Minibinder variants against a DUF6431 domain-containing protein

A loop tyrosine, touched by both a helix and a strand of the starting binder, was the landmark of this site on a DUF6431 domain-containing protein from Bacillota. The site also held other tyrosines and many lysines and arginines. All structures and outcomes here were computed, so no statement about binding rests on a measurement.

Target sequence, possibly one domain of the protein: MIIAKFIKNITEYNKLGKANIFPCKYGCTKCGYMGRLHRHGFYTRNVITRSSSYRIYILRIKCPSCGKTHSLLPSFLIPYYQYSFDAIFLCLYYSYVLEYSYNKIVSRFKELNTQSYFSISNIYSFRKRMSKVTPVTNSFFAHFDEYYYDMHNPEAKRIIEKIKTFIDSNEDFNKSYFIKMPKPFFSKP

Starting minibinder, 67 residues: METLIFKVKSEDQFMELMDLTDDTDEELDLEVIEIYYSFEDGAMIVDIEPESDAKIIEKAVNDKLAQ

This is the structural model for those sequences.
């Protein structure tokens, strides 16, 4: 799995479909081959943002040296989640930082998208994962500044606030995390 | 490409089975293409290439579900 930043947002990415300009990374993350990876077809997947649902094309690329295939995943996605990075982060921000009740969070998601399937069980699931990844996510911030790194037992609220600050500075958090950390953001530690 | 579908009771069970699938994929160097939760189907969906890798994942997940 390779996470890449696309120039286009998800709406434009979906419009272009297979006609997107796909940034081909030179380098296999499995074997270290430094040459060009070859296109290996597409698959489709569902994506649920805070406002809409999409079914998008994902490019597969193949290493000519070791034969490993990789999904070229846009950075607005989190691997294995139907909900986009933006939707998951909004849920966590509402829950941990703004301390909304679960019913209020569901209501807010319904206001953004009247067709939303977002549920209390999504909130519980995302909070459970966030609690487990809080320590490793704190370690990511050690690359940037001692003030971002909490040397004590980090709390999920503080980590989400740090992610918020990172995003507000026009940084691609999901891609930056992928570059520096052994696993993608929100993956099992 | 093979597609596996596993009914799940909850998103908690999905997370558990997703982690098992991802761990098995990494440990055995399989060709798992995608794992995701379909809330419409109440299921984990796993896309895999080739069929031999799909059989390995299917066994691992079904063994977990039998517990």
């Amino acid at each position: 799995m390779i996470i890449a930043k696309f120039i286009k947002n998800i709406t434009e990415y979906n419009k272009l479909g297979k006609a997107n300009i796909f940034p081909c990374k030179y380098g296999c993350t499995k074997c270290g081959y430094m040459g060009r990876l070859h296109r290996h077809g597409f698959y489709t997947r569902n994506v649920i943002t805070r406002s809409s649902s999409y079914r998008i094309y994902i490019l597969r690329i193949k290493c000519p040296s070791c034969g490993k295939t990789h999904s070229l995943l846009p950075s607005f996605l989190i691997p294995y989640y139907q909900y986009s990075f933006d939707a998951i982060f909004l849920c966590l921000y509402y829950s941990y930082v703004l301390e909304y009740s679960y019913n209020k969070i569901v209501s807010r998601f319904k206001e953004l998208n009247t067709q939303s399937y977002f549920s209390i069980s999504n909130i519980y699931s995302f909070r459970k994962r966030m609690s487990k990844v809080t320590p490793v996510t704190n370690s990511f911030f050690a690359h940037f500044d001692e003030y971002y790194y909490d040397m004590h037992n980090p709390e999920a609220k503080r980590i989400i606030e740090k992610i918020k600050t990172f995003i507000d500075s026009n940084e691609d958090f999901n891609k930056s995390y992928f570059i520096k950390m052994p696993k993608p953001f929100f993956s099992k530690p | 490409m093979e597609t596996l579908i596993f009914k799940v009771k909850s998103e908690d069970q999905f997370m558990e089975l997703m982690d098992l699938t991802d761990d098995t994929d990494e440990e055995l160097d399989l060709e798992v293409i995608e794992i995701y939760y379909s809330f419409e189907d109440g299921a984990m969906i796993v896309d895999i290439e080739p069929e031999s890798d799909a059989k390995i994942i299917e066994k691992a997940v079904n063994d977990k579900l039998a517990q």

The landmark was target Tyr80. The binder's first helix ran along target residues including Ser125, Lys128, Arg129 and Lys188, while its second strand met Tyr43, Arg45 and Gln82. Each variant was made from, and compared with, the working design, meaning the best one up to that point.

1. E11I replaced a first-helix glutamate that hydrogen-bonded to target Asn122 and lay against Ser125. Computed binding went up, and the change was kept. Ile11 rested on target Ser121, which suggested that a nonpolar contact suited this spot better than a charged group, whose hydrogen bonds must repay the cost of shedding water.

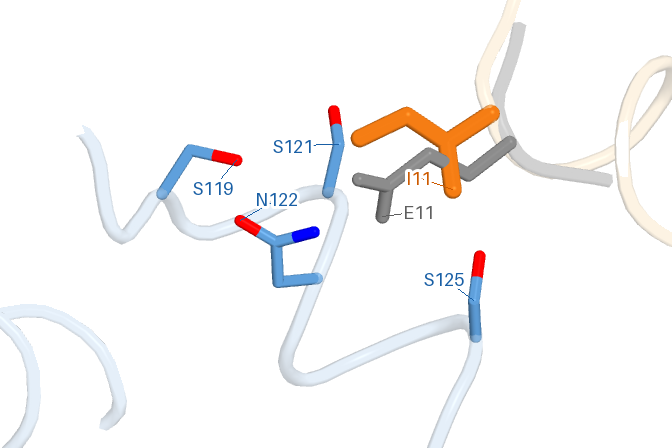
E11I with target Ser119, Ser121, Asn122 and Ser125; close-ups show the old side chain in gray, the new one in orange and target residues in blue. In every panel, a dashed line is a polar contact in that particular model; the description keeps to bonds found in a majority of the models.

2. E34Q removed the charge from a second-strand residue that formed a salt bridge with target Arg45 and a hydrogen bond with Tyr43. The variant was superior by the score and became the working design. Gln34 still lay against Arg45 and hydrogen-bonded to the backbone of target Asn46. The pose shifted, bringing binder Ile11 onto target Tyr124 and Ser125. An amide can donate hydrogen bonds as well as accept them, which may have favored the new fit.

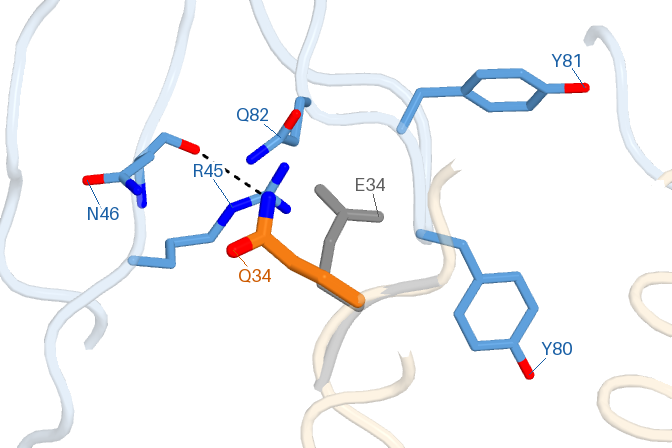
E34Q, with the old binder laid onto the new pose, beside target Arg45, Asn46, Tyr80, Tyr81 and Gln82.

3. D12P put proline in the first helix, where aspartate had a hydrogen bond to target Tyr124 and a salt bridge to Lys128. It was predicted to bind far worse. Pro12 still touched Tyr124 but made neither polar interaction, a likely cause of the drop.

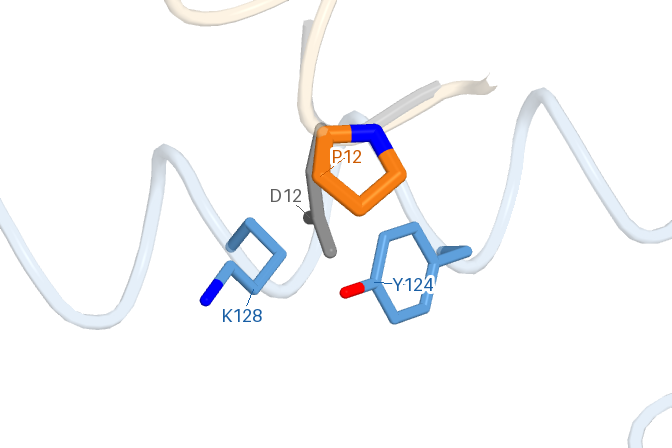
D12P with target Tyr124 and Lys128.

4. D23Y exchanged a first-helix aspartate, paired with target Lys188, for an aromatic residue. Computed binding fell sharply. The variant could not be placed reliably on the target, so the loss of the charge pair was only a plausible explanation.

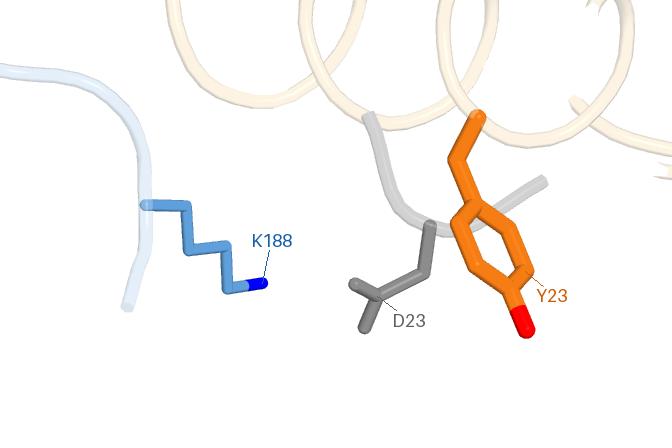
D23Y with target Lys188.

5. D12M and Q34V came together. Binder Asp12 had engaged target Tyr124 and Lys128, and binder Gln34 had met target Arg45 and the Asn46 backbone. The pair was predicted to be very harmful, and no dependable pose emerged. Neither new side chain could supply the old polar bonds, but the blame could not be divided between them.

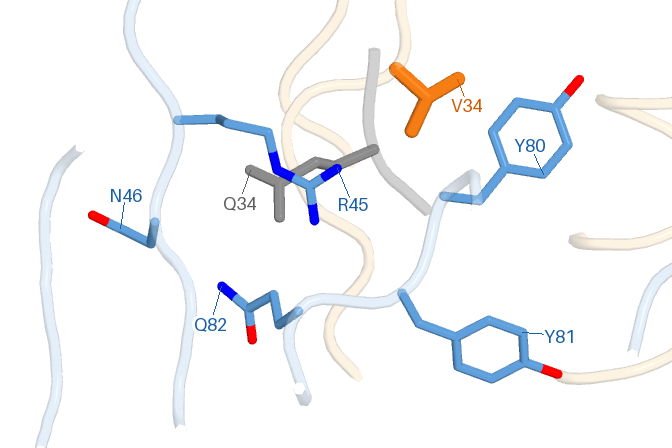
Q34V, with the variant laid onto the earlier pose, beside target Arg45, Asn46, Tyr80, Tyr81 and Gln82.

6. I11E and Y36I restored glutamate where isoleucine touched target Tyr124 and Ser125, and replaced a second-strand tyrosine lying on target Gln82. By the score, this variant was far inferior. Its placement was uncertain. The first variant suggested that Glu11 contributed, although the effect of Y36I was never isolated.

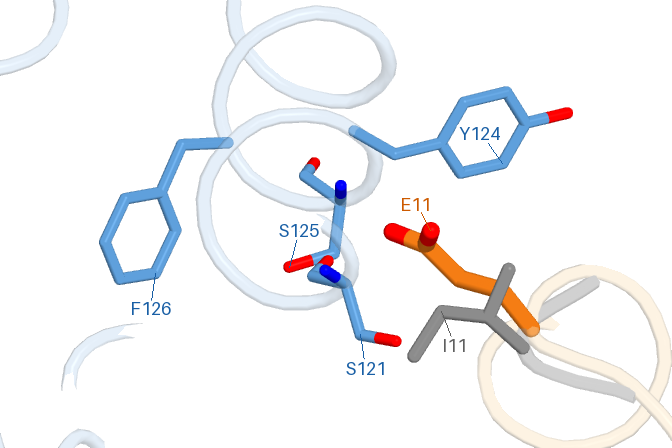
I11E, with the variant laid onto the earlier pose, beside target Ser121, Tyr124, Ser125 and Phe126.

7. I33W enlarged a second-strand residue that sat against target Tyr43. Predicted binding was much worse. Trp33 kept that contact, and binder Phe39 gained one with target Ser121, so the contacts did not explain the result. The large ring may have been hard to accommodate.

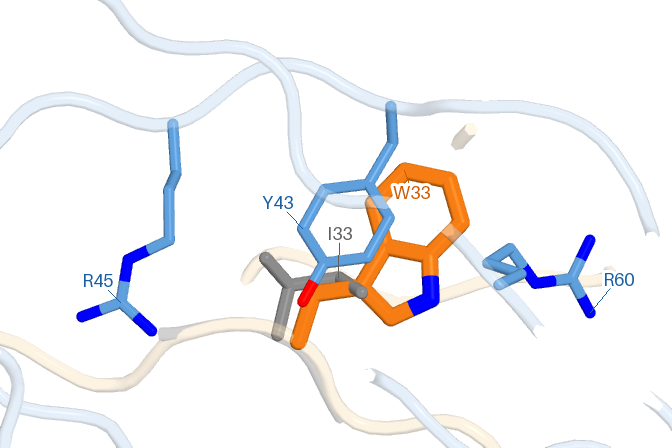
I33W with target Tyr43, Arg45 and Arg60.

8. D23E lengthened the acid paired with target Lys188 by one carbon. Computed binding went down steeply, and the modelled pose was unreliable. Since both glutamate and tyrosine fared badly here, the position probably depended on aspartate's short reach, with negative charge alone being insufficient.

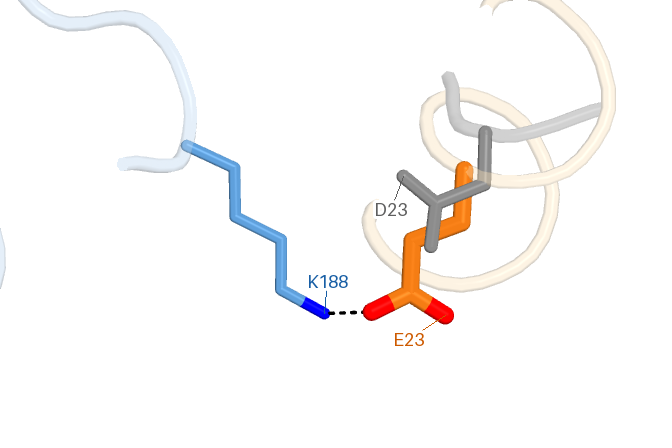
D23E with target Lys188.

9. D19Y replaced a first-helix aspartate that formed a salt bridge with target Arg129 and touched Lys188. The change was predicted to be strongly harmful. No trustworthy contacts could be read, but a neutral ring would presumably have been a poor substitute for an acid among these basic residues.

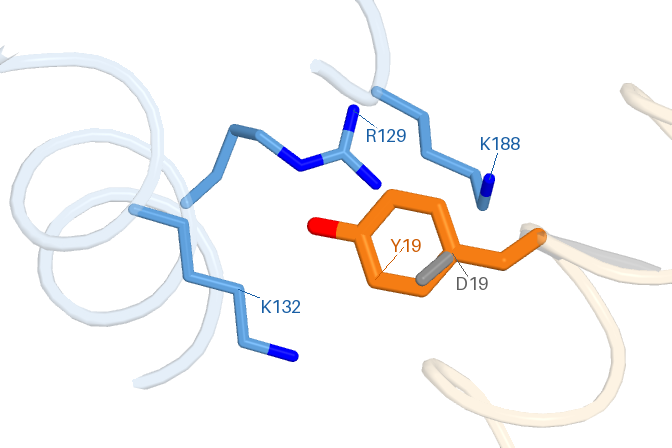
D19Y, with the variant laid onto the earlier pose, beside target Arg129, Lys132 and Lys188.

10. M15D placed an acid where a first-helix methionine lay across target Ser125, Lys128 and Arg129. The variant was markedly inferior by the score. Asp15 only hydrogen-bonded to Ser125, and the pose shifted, taking binder Ile11 and Asp12 off target Tyr124. Methionine had probably been covering the hydrocarbon stems of the basic side chains, which a short acid could not do.

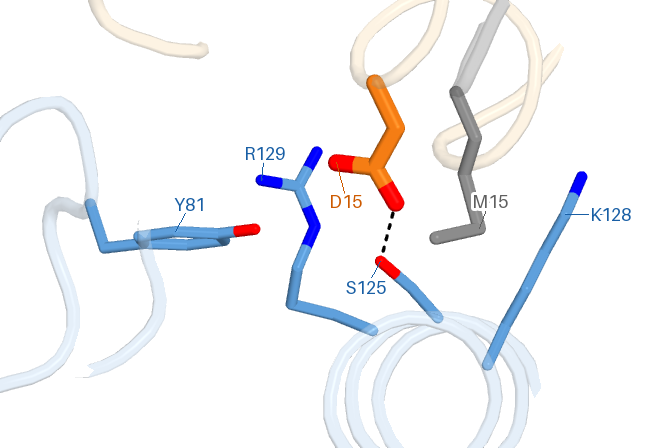
M15D with target Tyr81, Ser125, Lys128 and Arg129.

11. D19R reversed the charge of the aspartate facing target Arg129 and Lys188. This variant was predicted to bind far worse and had no well-defined pose. Repulsion may have contributed, but the loss of the acid was what it shared with D19Y.

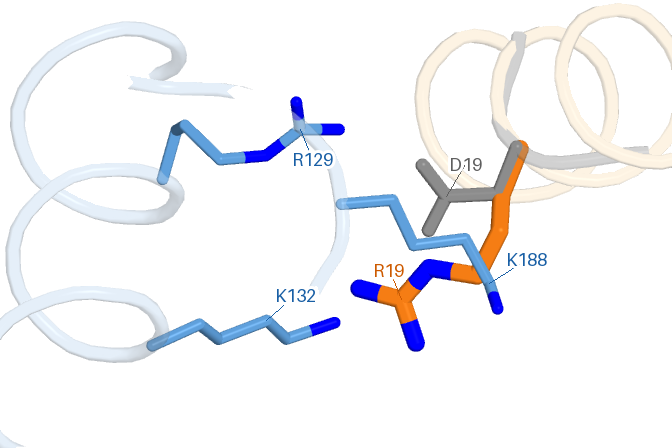
D19R, with the variant laid onto the earlier pose, beside target Arg129, Lys132 and Lys188.

12. E49Q neutralized a loop glutamate that only grazed target Tyr43 and Arg60. The change was predicted to be helpful and joined E11I and E34Q in the working design. Gln49 settled against both target residues, although binder Asp22 lost its hydrogen bond to target Tyr80. A neutral amide may have been easier to tuck beside the Tyr43 ring, especially with other binder acids available to Arg60.

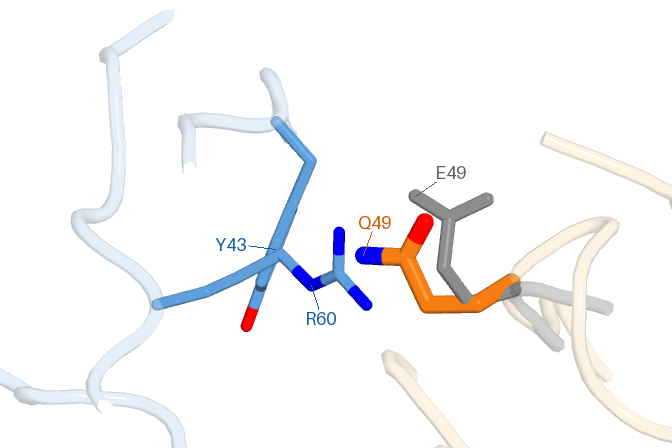
E49Q with target Tyr43 and Arg60.

13. E51K put lysine in place of a loop glutamate that formed a salt bridge with target Arg60. Computed binding dropped a long way. Lys51 found no lasting partner, and contacts were lost elsewhere, including that of binder Gln49 with target Tyr43. The salt bridge had probably helped hold the loop in place.

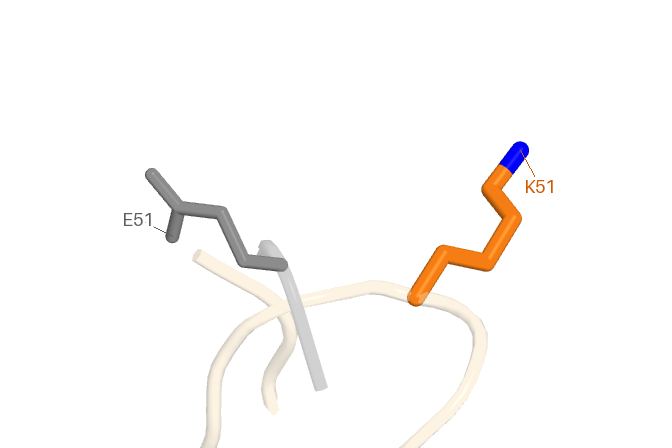
E51K, with the old binder laid onto the new pose and no target residue near enough to draw.

14. E51Y tried tyrosine in place of the same partner of target Arg60. The score ranked it far inferior. Tyr51 made no consistent target contact, and binder Gln49 again left target Tyr43. Similar results from a neutral and a positive residue pointed to the missing acid as the main cause.

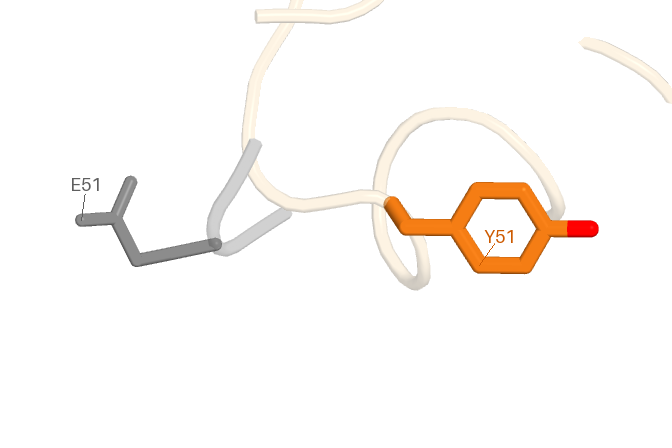
E51Y, with the old binder laid onto the new pose and no target residue within drawing range.

15. E31D shortened a loop glutamate that paired with target Arg60 and touched Thr69. It was predicted to be very harmful. Asp31 kept the salt bridge and hydrogen-bonded to Thr69, but the pose moved, and binder Ile11 lost target Tyr124 and Ser125. Holding Arg60 with a shorter side chain may have pulled the helix out of position.

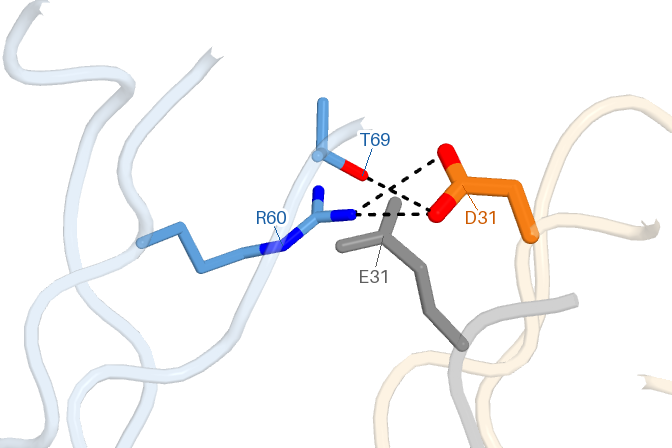
E31D with target Arg60 and Thr69.

16. D12E and D22M altered two first-helix aspartates, the former engaging target Tyr124 and Lys128 and the latter touching target Tyr80. The variant was predicted to bind better, and both changes were kept. Glu12 retained the Tyr124 contacts without the Lys128 salt bridge. Met22 spanned target Tyr80, Ser187 and Lys188, and binder Glu26 gained a salt bridge to Lys188. Broader packing may have helped, but neither change was tested alone.

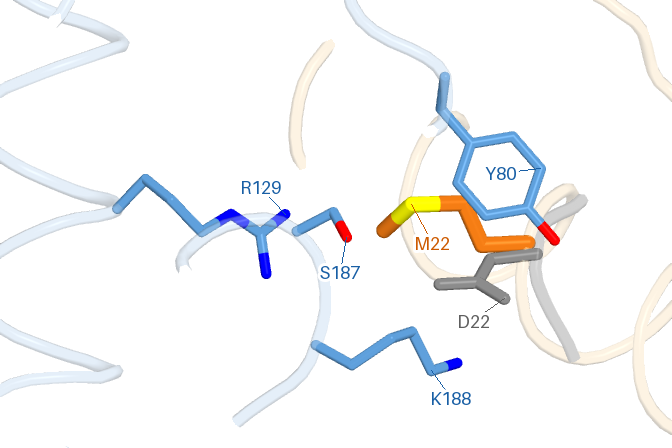
D22M with target Tyr80, Arg129, Ser187 and Lys188.

The best design overall carried E11I, D12E, D22M, E34Q and E49Q. It was far superior to the start by the score, and its interface was predicted with confidence.

Final sequence: METLIFKVKSIEQFMELMDLTMDTDEELDLEVIQIYYSFEDGAMIVDIQPESDAKIIEKAVNDKLAQ

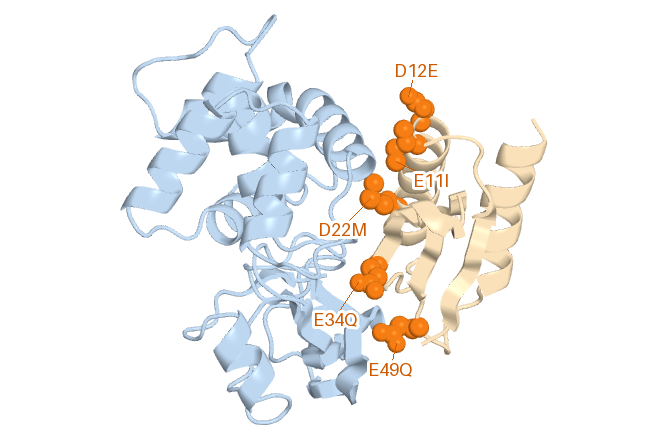
The whole final complex, with the target in pale blue, the binder in pale orange and side chains that differ from the start as orange spheres.

The predictions favored a binder that met this basic site with precisely placed acids: Asp19 for target Arg129 and Lys132, Asp23 for target Lys188, and Glu31 and Glu51 for target Arg60. Along the helix they favored nonpolar Ile11 and Met15 against the target stretch from Tyr124 to Lys128, plus the combination of Glu12 at target Tyr124 and Met22 at target Tyr80. Neutral amides were preferred to acids at binder positions 34 and 49, beside target Arg45 and Tyr43 respectively. In the strand, binder Ile33 lay on those same two residues, while Ile35 held target Tyr80 through packing and a backbone hydrogen bond.

The changes to avoid, by these predictions, were removing the acids at binder positions 19, 23 and 51, and introducing proline at 12, aspartate at 15 or tryptophan at 33. Length mattered along with charge, since even exchanging aspartate and glutamate at 23 or 31 sharply lowered computed binding.